# Designing a minibinder for a bacterial methylated-DNA--protein-cysteine methyltransferase

Target sequence: MPEATFIYKQSYPIRTQMPNNYIKEIIKQLDEYFAGSRQHFNLTLAYHGTPFQQAVWKALQEIPYGSTCSYSDIARRIGKAAACRAVGQAIHRNPIALIIPCHRVIAKNGQLVGFSGGLRIKQWLLDFEKQTVIRQTAAGR

Starting binder: MEYEEDFRRMIELGERLEARLEAFERSRSPEDKEKVKDALSDLYRFKRELEREGEEFFRRQRRSPREEVIYMVLLQVMDLMAELFLRQFRQLQ

In silico complex, binder last:
Amino acid sequence: MPEATFIYKQSYPIRTQMPNNYIKEIIKQLDEYFAGSRQHFNLTLAYHGTPFQQAVWKALQEIPYGSTCSYSDIARRIGKAAACRAVGQAIHRNPIALIIPCHRVIAKNGQLVGFSGGLRIKQWLLDFEKQTVIRQTAAGR
Amino acid sequence: MEYEEDFRRMIELGERLEARLEAFERSRSPEDKEKVKDALSDLYRFKRELEREGEEFFRRQRRSPREEVIYMVLLQVMDLMAELFLRQFRQLQ
Repeated sequence: MPEATFIYKQSYPIRTQMPNNYIKEIIKQLDEYFAGSRQHFNLTLAYHGTPFQQAVWKALQEIPYGSTCSYSDIARRIGKAAACRAVGQAIHRNPIALIIPCHRVIAKNGQLVGFSGGLRIKQWLLDFEKQTVIRQTAAGR
Repeated sequence: MEYEEDFRRMIELGERLEARLEAFERSRSPEDKEKVKDALSDLYRFKRELEREGEEFFRRQRRSPREEVIYMVLLQVMDLMAELFLRQFRQLQ
């Protein structure tokens, strides 16, 4: 199924998906996420960042709903295993929380380190996703 | 939801900015250029209003975690929208 996309081009802009439709689609998907019926955001986003930042943000989008990864896991996944600190900095610069699921990255020891909405909200999001998965498994019985 | 009006306002501001960018793209007139600038200013002013409200609600601890996340995403979407429209505007000049 085609998803709403907003693709910025360096040539004269193509307006096949206007910014307003993009906003409406984000709002729709947020409503679905908090209702528990959406686990994956189906958006093609154009945002600026260094090649390293963009690689990190793409890797974040691959973390499954209800799961977590460490900072070193992300570093390895992008082929730069020695760059954990730089990965953390790129995660801090995440242009759009939740949709790029930076809340799913935690320290190896399980500690929460940072999140733009604060650690209380990060923990809440992790618990919410976990409870949704539990509920869906129970409903399947 | 308490934020339903804020989303509606965001959509309206985006529609206005989009329409004014299209008009400026066609006319390239100084009048249409100023209308784009006014729409961008309105969007920025609205963003500032939401930031002030968010700080007040946070200080009073009157938002659910769900609402805090939605508000955070709303502000970030406004940043992305402003960046994309501003880039398009610069390219027309």

All structures and outcomes here come from computation rather than measurement.

## Trial 1: Arg8Ser, Arg66Pro and Leu80Val

As we decide which designs to keep, should we expect this triple variant to bind worse than the starting design?

Result: No, it is predicted to bind better and becomes the best design so far. Ser8 grazes the target's Asn20, where arginine had no lasting contact. On the binder's third helix, Pro66 keeps target Phe34 and adds Trp124, while Val80 keeps Ile96 and adds Tyr47. Broader nonpolar contact may help, but the binder also shifts, and no single edit can be credited.

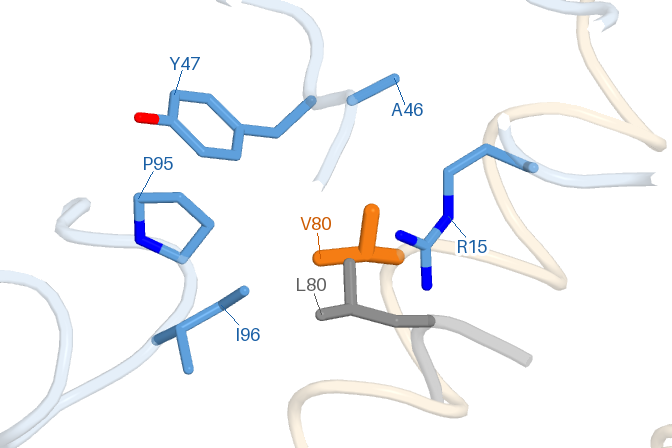
Leu80Val, with the old side chain gray, the new one orange and target residues, including Tyr47 and Ile96, blue. Throughout, dashed lines are the polar contacts of just the one model drawn; a bond that most other predictions lack is treated as absent in the text.

## Trial 2: Ile70Leu

How does Ile70Leu fare against the best design so far?

Result: It fares worse in the prediction and is dropped. In the third helix, isoleucine rests against the target's Leu30 and Phe34, whereas leucine keeps only Leu30. The binder shifts, and its Val73 and Leu74 lose contacts, suggesting that leucine's shape fits poorly here.

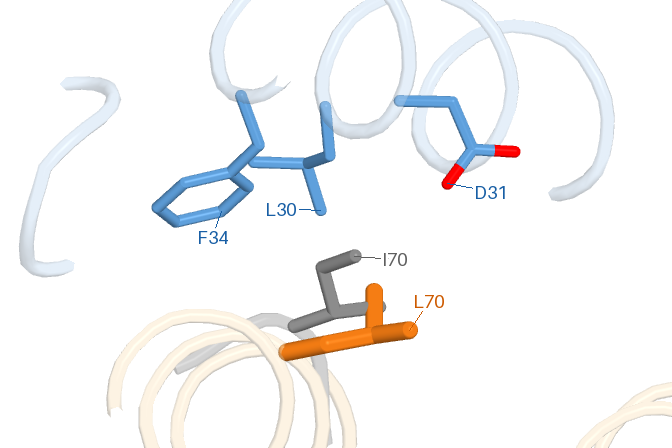
Ile70Leu beside target Leu30, Asp31 and Phe34.

## Trial 3: Arg87Ile

Would Arg87Ile bind less well?

Result: No, about as well by prediction, so Arg87 stays. Late in the third helix, isoleucine still lies against the target's His48 but cannot form arginine's hydrogen bond to it. That bond seems dispensable.

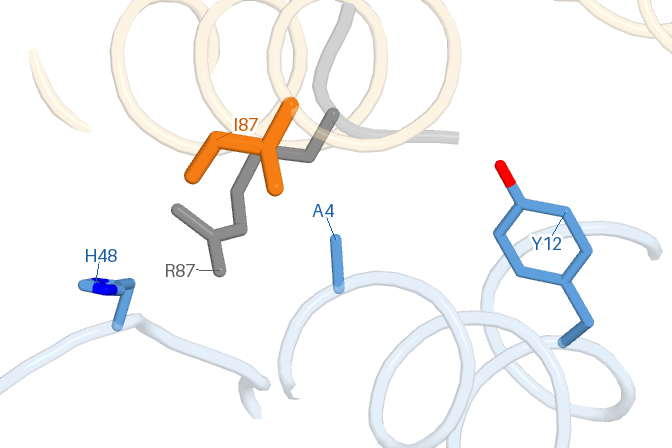
Arg87Ile with target Tyr12 and His48.

## Trial 4: Glu4Tyr

Should we expect Glu4Tyr, in the first helix, to weaken binding?

Result: No, predicted binding is about the same, and the edit is set aside. Glutamate contacts the target's Lys24 and Ile27, and tyrosine only Lys24. The aromatic ring brings no apparent advantage.

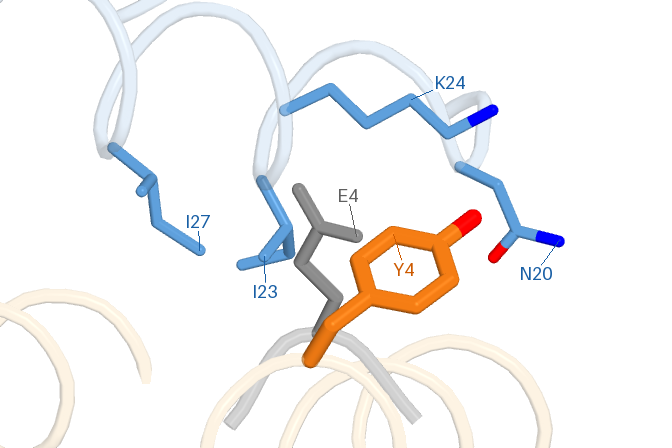
Glu4Tyr near target Lys24 and Ile27.

## Trial 5: Tyr3Lys

How does Tyr3Lys, in the opening loop, compare?

Result: It fares about equally in the model and is not kept. Tyrosine only brushes the target's Ile27, and lysine finds no lasting partner. Although the binder shifts, this position appears to matter little.

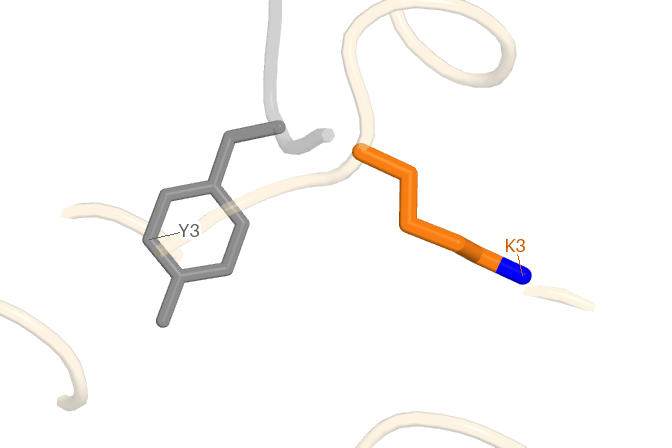
Tyr3Lys, with the old binder overlaid on the new pose and no target residue near enough to draw.

## Trial 6: Leu84Asn

Would Leu84Asn bind less well than the best design so far?

Result: No, it is predicted to bind better and is carried forward. Leucine, in the third helix, leans on the target's Tyr12 and Ala46. Asparagine instead hydrogen-bonds to the Ala46 backbone and to His48, while the binder's Met81 gains target Met18. An amide can both donate and accept hydrogen bonds, which probably suits this loop's polar groups.

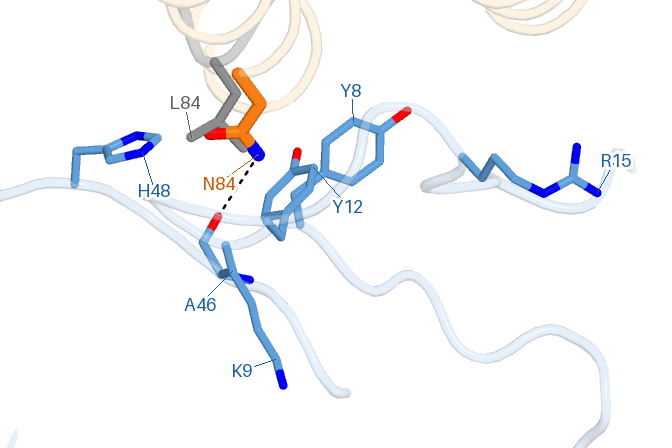
Leu84Asn among target Tyr12, Ala46 and His48.

## Trial 7: Gln76Ile

Should Gln76Ile be expected to bind worse?

Result: Yes, far worse in the prediction, so Gln76 stays. Both side chains reach from the middle of the third helix to the target's Ile96, but only glutamine hydrogen-bonds to the Ala97 backbone. The binder shifts and its first-helix contacts rearrange, suggesting that this bond helps hold it in place.

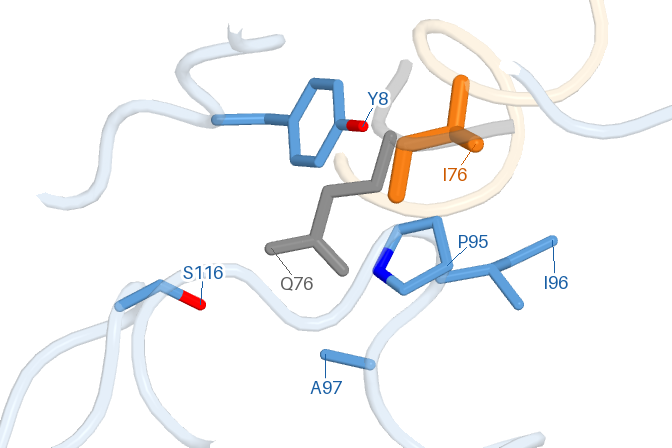
Gln76Ile beside target Ile96 and Ala97.

## Trial 8: Ile70Ser

How does Ile70Ser fare against the target?

Result: It fares better in the prediction and joins the best design so far. Serine only skims the target's Leu30 and Phe34, where isoleucine made fuller contact. Meanwhile, binder Val73 gains target Leu98 as Val69 loses it, and Val77 gains Leu45. Taken with the leucine result, this suggests that a small side chain lets the helix settle more favorably.

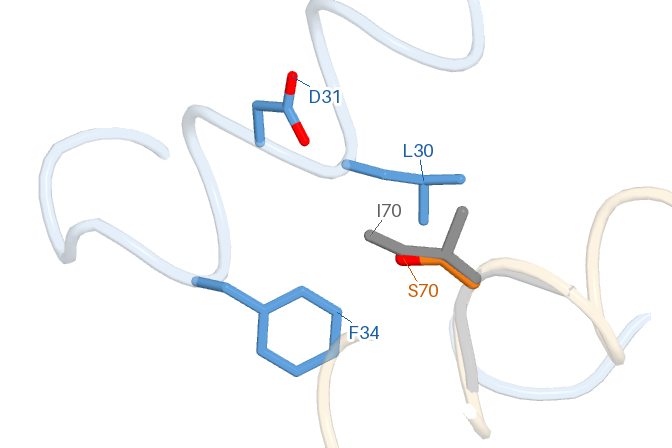
Ile70Ser facing target Leu30, Asp31 and Phe34.

## Trial 9: Val69Ile

Would Val69Ile bind less well?

Result: No, about as well in the model, and Val69 remains. Early in the third helix, isoleucine keeps valine's contact with the target's Phe34 and adds Ile121, Trp124 and Leu125, while binder Met72 loses target Gly117. This hydrophobic patch accepts the larger residue without rewarding it.

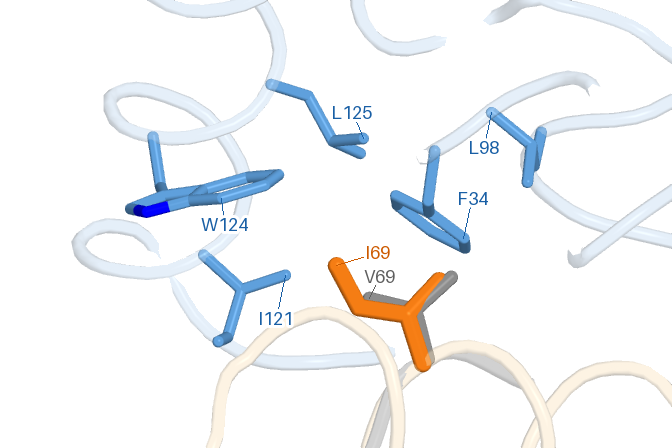
Val69Ile among target Phe34, Ile121, Trp124 and Leu125.

## Trial 10: Arg62Val

Should we expect worse binding from Arg62Val?

Result: No, the prediction is about the same, so the edit is left out. This loop arginine sits near the target's Arg120, another positive charge, whereas valine has no lasting contact. Any relief from repulsion may be small, or offset by binder Val80 losing target Ile96.

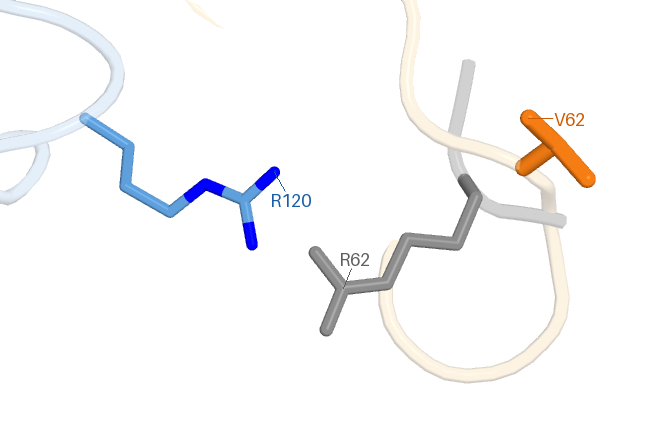
Arg62Val near target Arg120.

## Trial 11: Gln88Asp

How does Gln88Asp compare with the best design so far?

Result: It fares about equally by prediction and is not adopted. Near the end of the third helix, glutamine grazes the target's Ile14, and the shorter aspartate loses that touch, apparently at little cost.

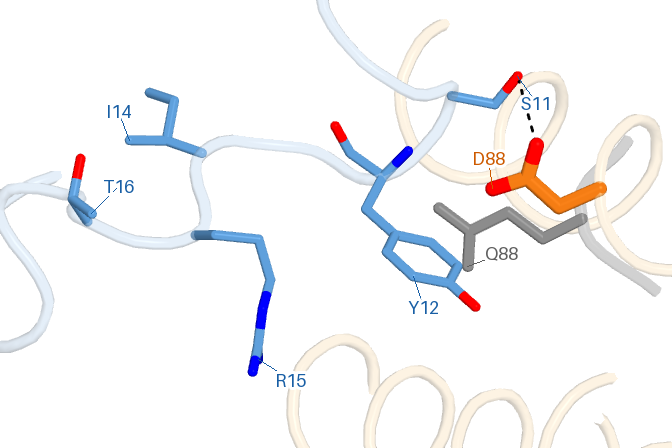
Gln88Asp near target Tyr12, Ile14 and Arg15.

## Trial 12: Glu25Asn

Would Glu25Asn, in the first helix, bind less well?

Result: No, it is expected to bind about as well, and Glu25 stays. Glutamate paired with the target's Arg15 in the starting design, but now neither it nor asparagine holds a contact. Binder Arg87 loses its hydrogen bond to target His48, again without evident cost.

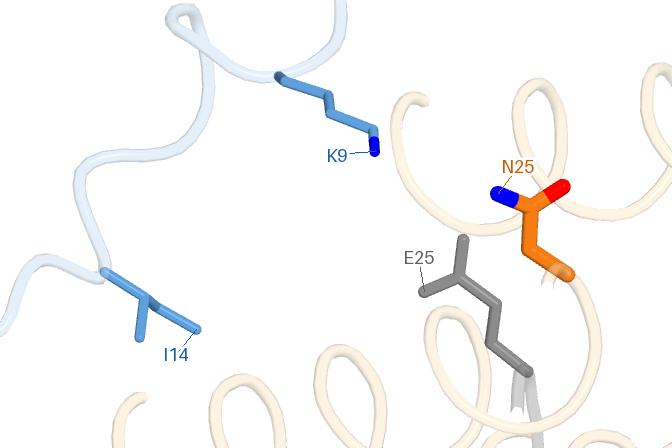
Glu25Asn with target Lys9 and Ile14.

## Trial 13: Met1Leu, Glu15Arg and Gln88Glu

Should these edits together be expected to weaken binding?

Result: No, predicted binding is about the same, and none is kept. Leu1 loses methionine's contact with the target's Ile27. In the first helix, Arg15 hydrogen-bonds to target Asn20 and the Met18 backbone, where glutamate had no lasting partner. Glu88 brushes target Tyr12 as well as Ile14. Gains and losses may cancel, but their effects cannot be separated.

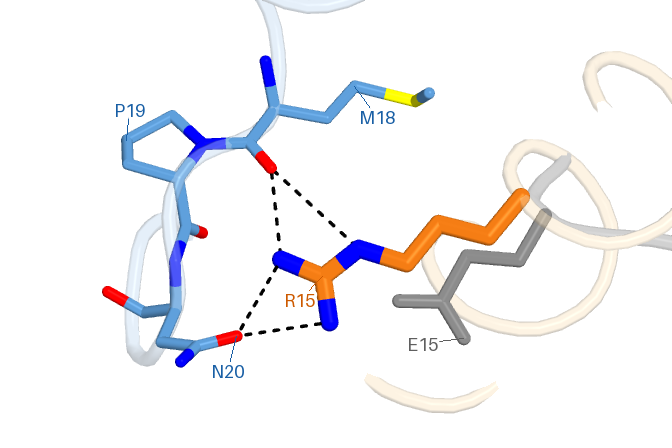
Glu15Arg beside target Met18, Pro19 and Asn20.

## Trial 14: Glu25Trp

How does Glu25Trp fare?

Result: About equally in the model, so it is set aside. Glutamate has no lasting contact, and even bulky tryptophan only skims the target's Tyr12. As with asparagine, the position seems too peripheral to matter much.

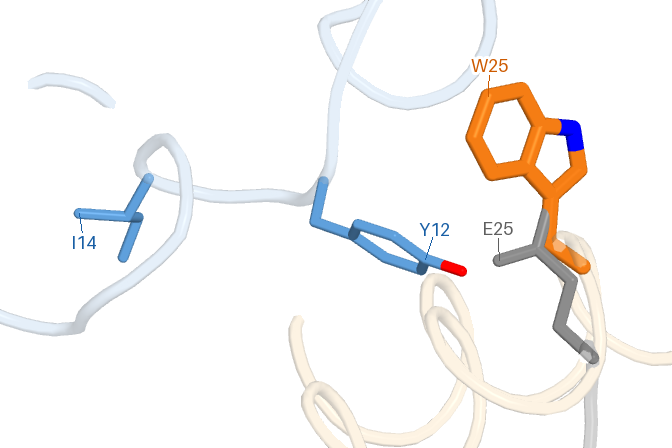
Glu25Trp near target Tyr12 and Ile14.

## Trial 15: Arg87Tyr

Would Arg87Tyr bind less well?

Result: No, about as well by prediction, and Arg87 is retained. Like isoleucine, tyrosine keeps contact with the target's His48 without the hydrogen bond. The position appears to tolerate varied chemistry.

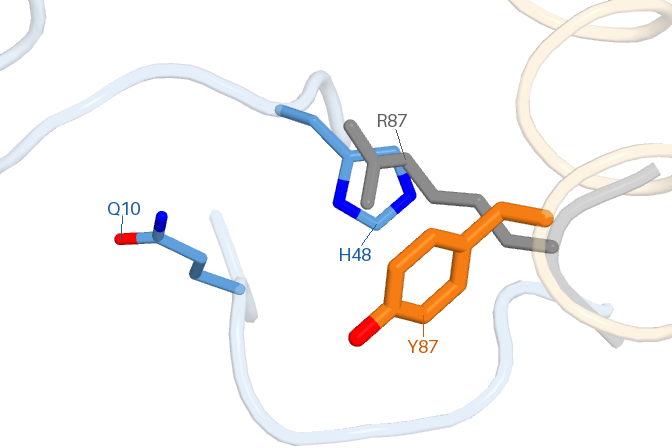
Arg87Tyr with target Gln10 and His48.

## Trial 16: Leu92Tyr

Should we expect Leu92Tyr, at the end of the third helix, to bind worse?

Result: Yes, it is predicted to bind far worse and is dropped. Neither side chain holds a target contact. Elsewhere, contacts are traded: binder Glu4 and Ile11 lose target Ile27 and Ile23, for example, while binder Glu15 pairs with target Arg15. These changes do not clearly explain so large a loss.

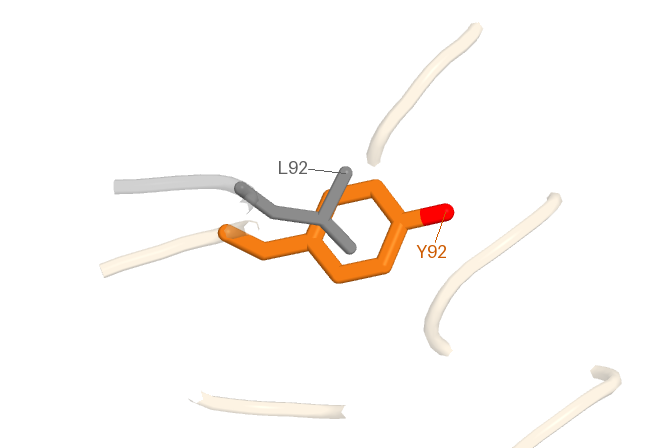
Leu92Tyr, with the old binder overlaid on the new pose and no target residue near enough to draw.

## The final design

The best design overall comes from trial 8 and carries Arg8Ser, Arg66Pro, Leu80Val, Leu84Asn and Ile70Ser. Its interface is confidently modelled, and it is predicted to bind far better than the starting design.

Final binder: MEYEEDFSRMIELGERLEARLEAFERSRSPEDKEKVKDALSDLYRFKRELEREGEEFFRRQRRSPPEEVSYMVLLQVMDVMAENFLRQFRQLQ

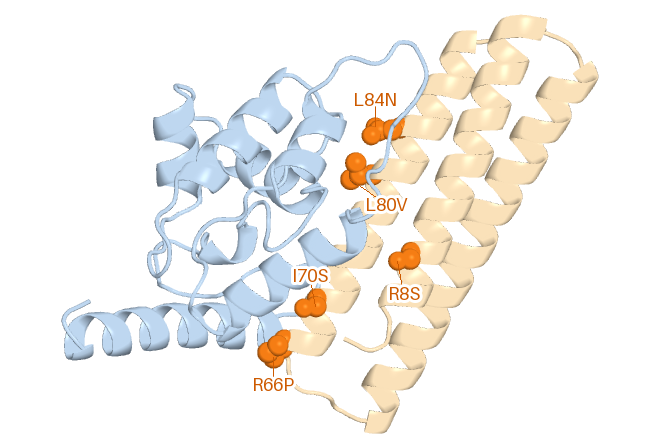
The final complex, with the target pale blue, the binder pale orange and side chains that differ from the start as orange spheres.

## What this target wants

The predictions favor a binder whose third helix lays nonpolar side chains across the target. Pro65, Pro66 and Val69 cover the target's Phe34, Ile121 and Trp124. Met72, Val73, Leu74, Val77, Val80 and Met81 continue the strip over target residues including Phe115, Leu30, Ile26, Ile96 and Met18. From the first helix, Phe7 and Ile11 meet target Ile23. Most of these positions were not tested individually.

Among polar residues, the predictions favor the amides of Gln76, bonded to the target's Ala97 backbone, and Asn84, bonded to its Ala46 backbone and His48. Binder Glu68 also forms a salt bridge with target Arg120, though it was never varied. At binder position 70, small serine is preferred.

The edits tried at binder positions 3, 4, 25, 62, 69, 87 and 88 make little predicted difference. The predictions argue against leucine at 70 and, more strongly, against isoleucine at 76 and tyrosine at 92, the last for reasons that remain unclear.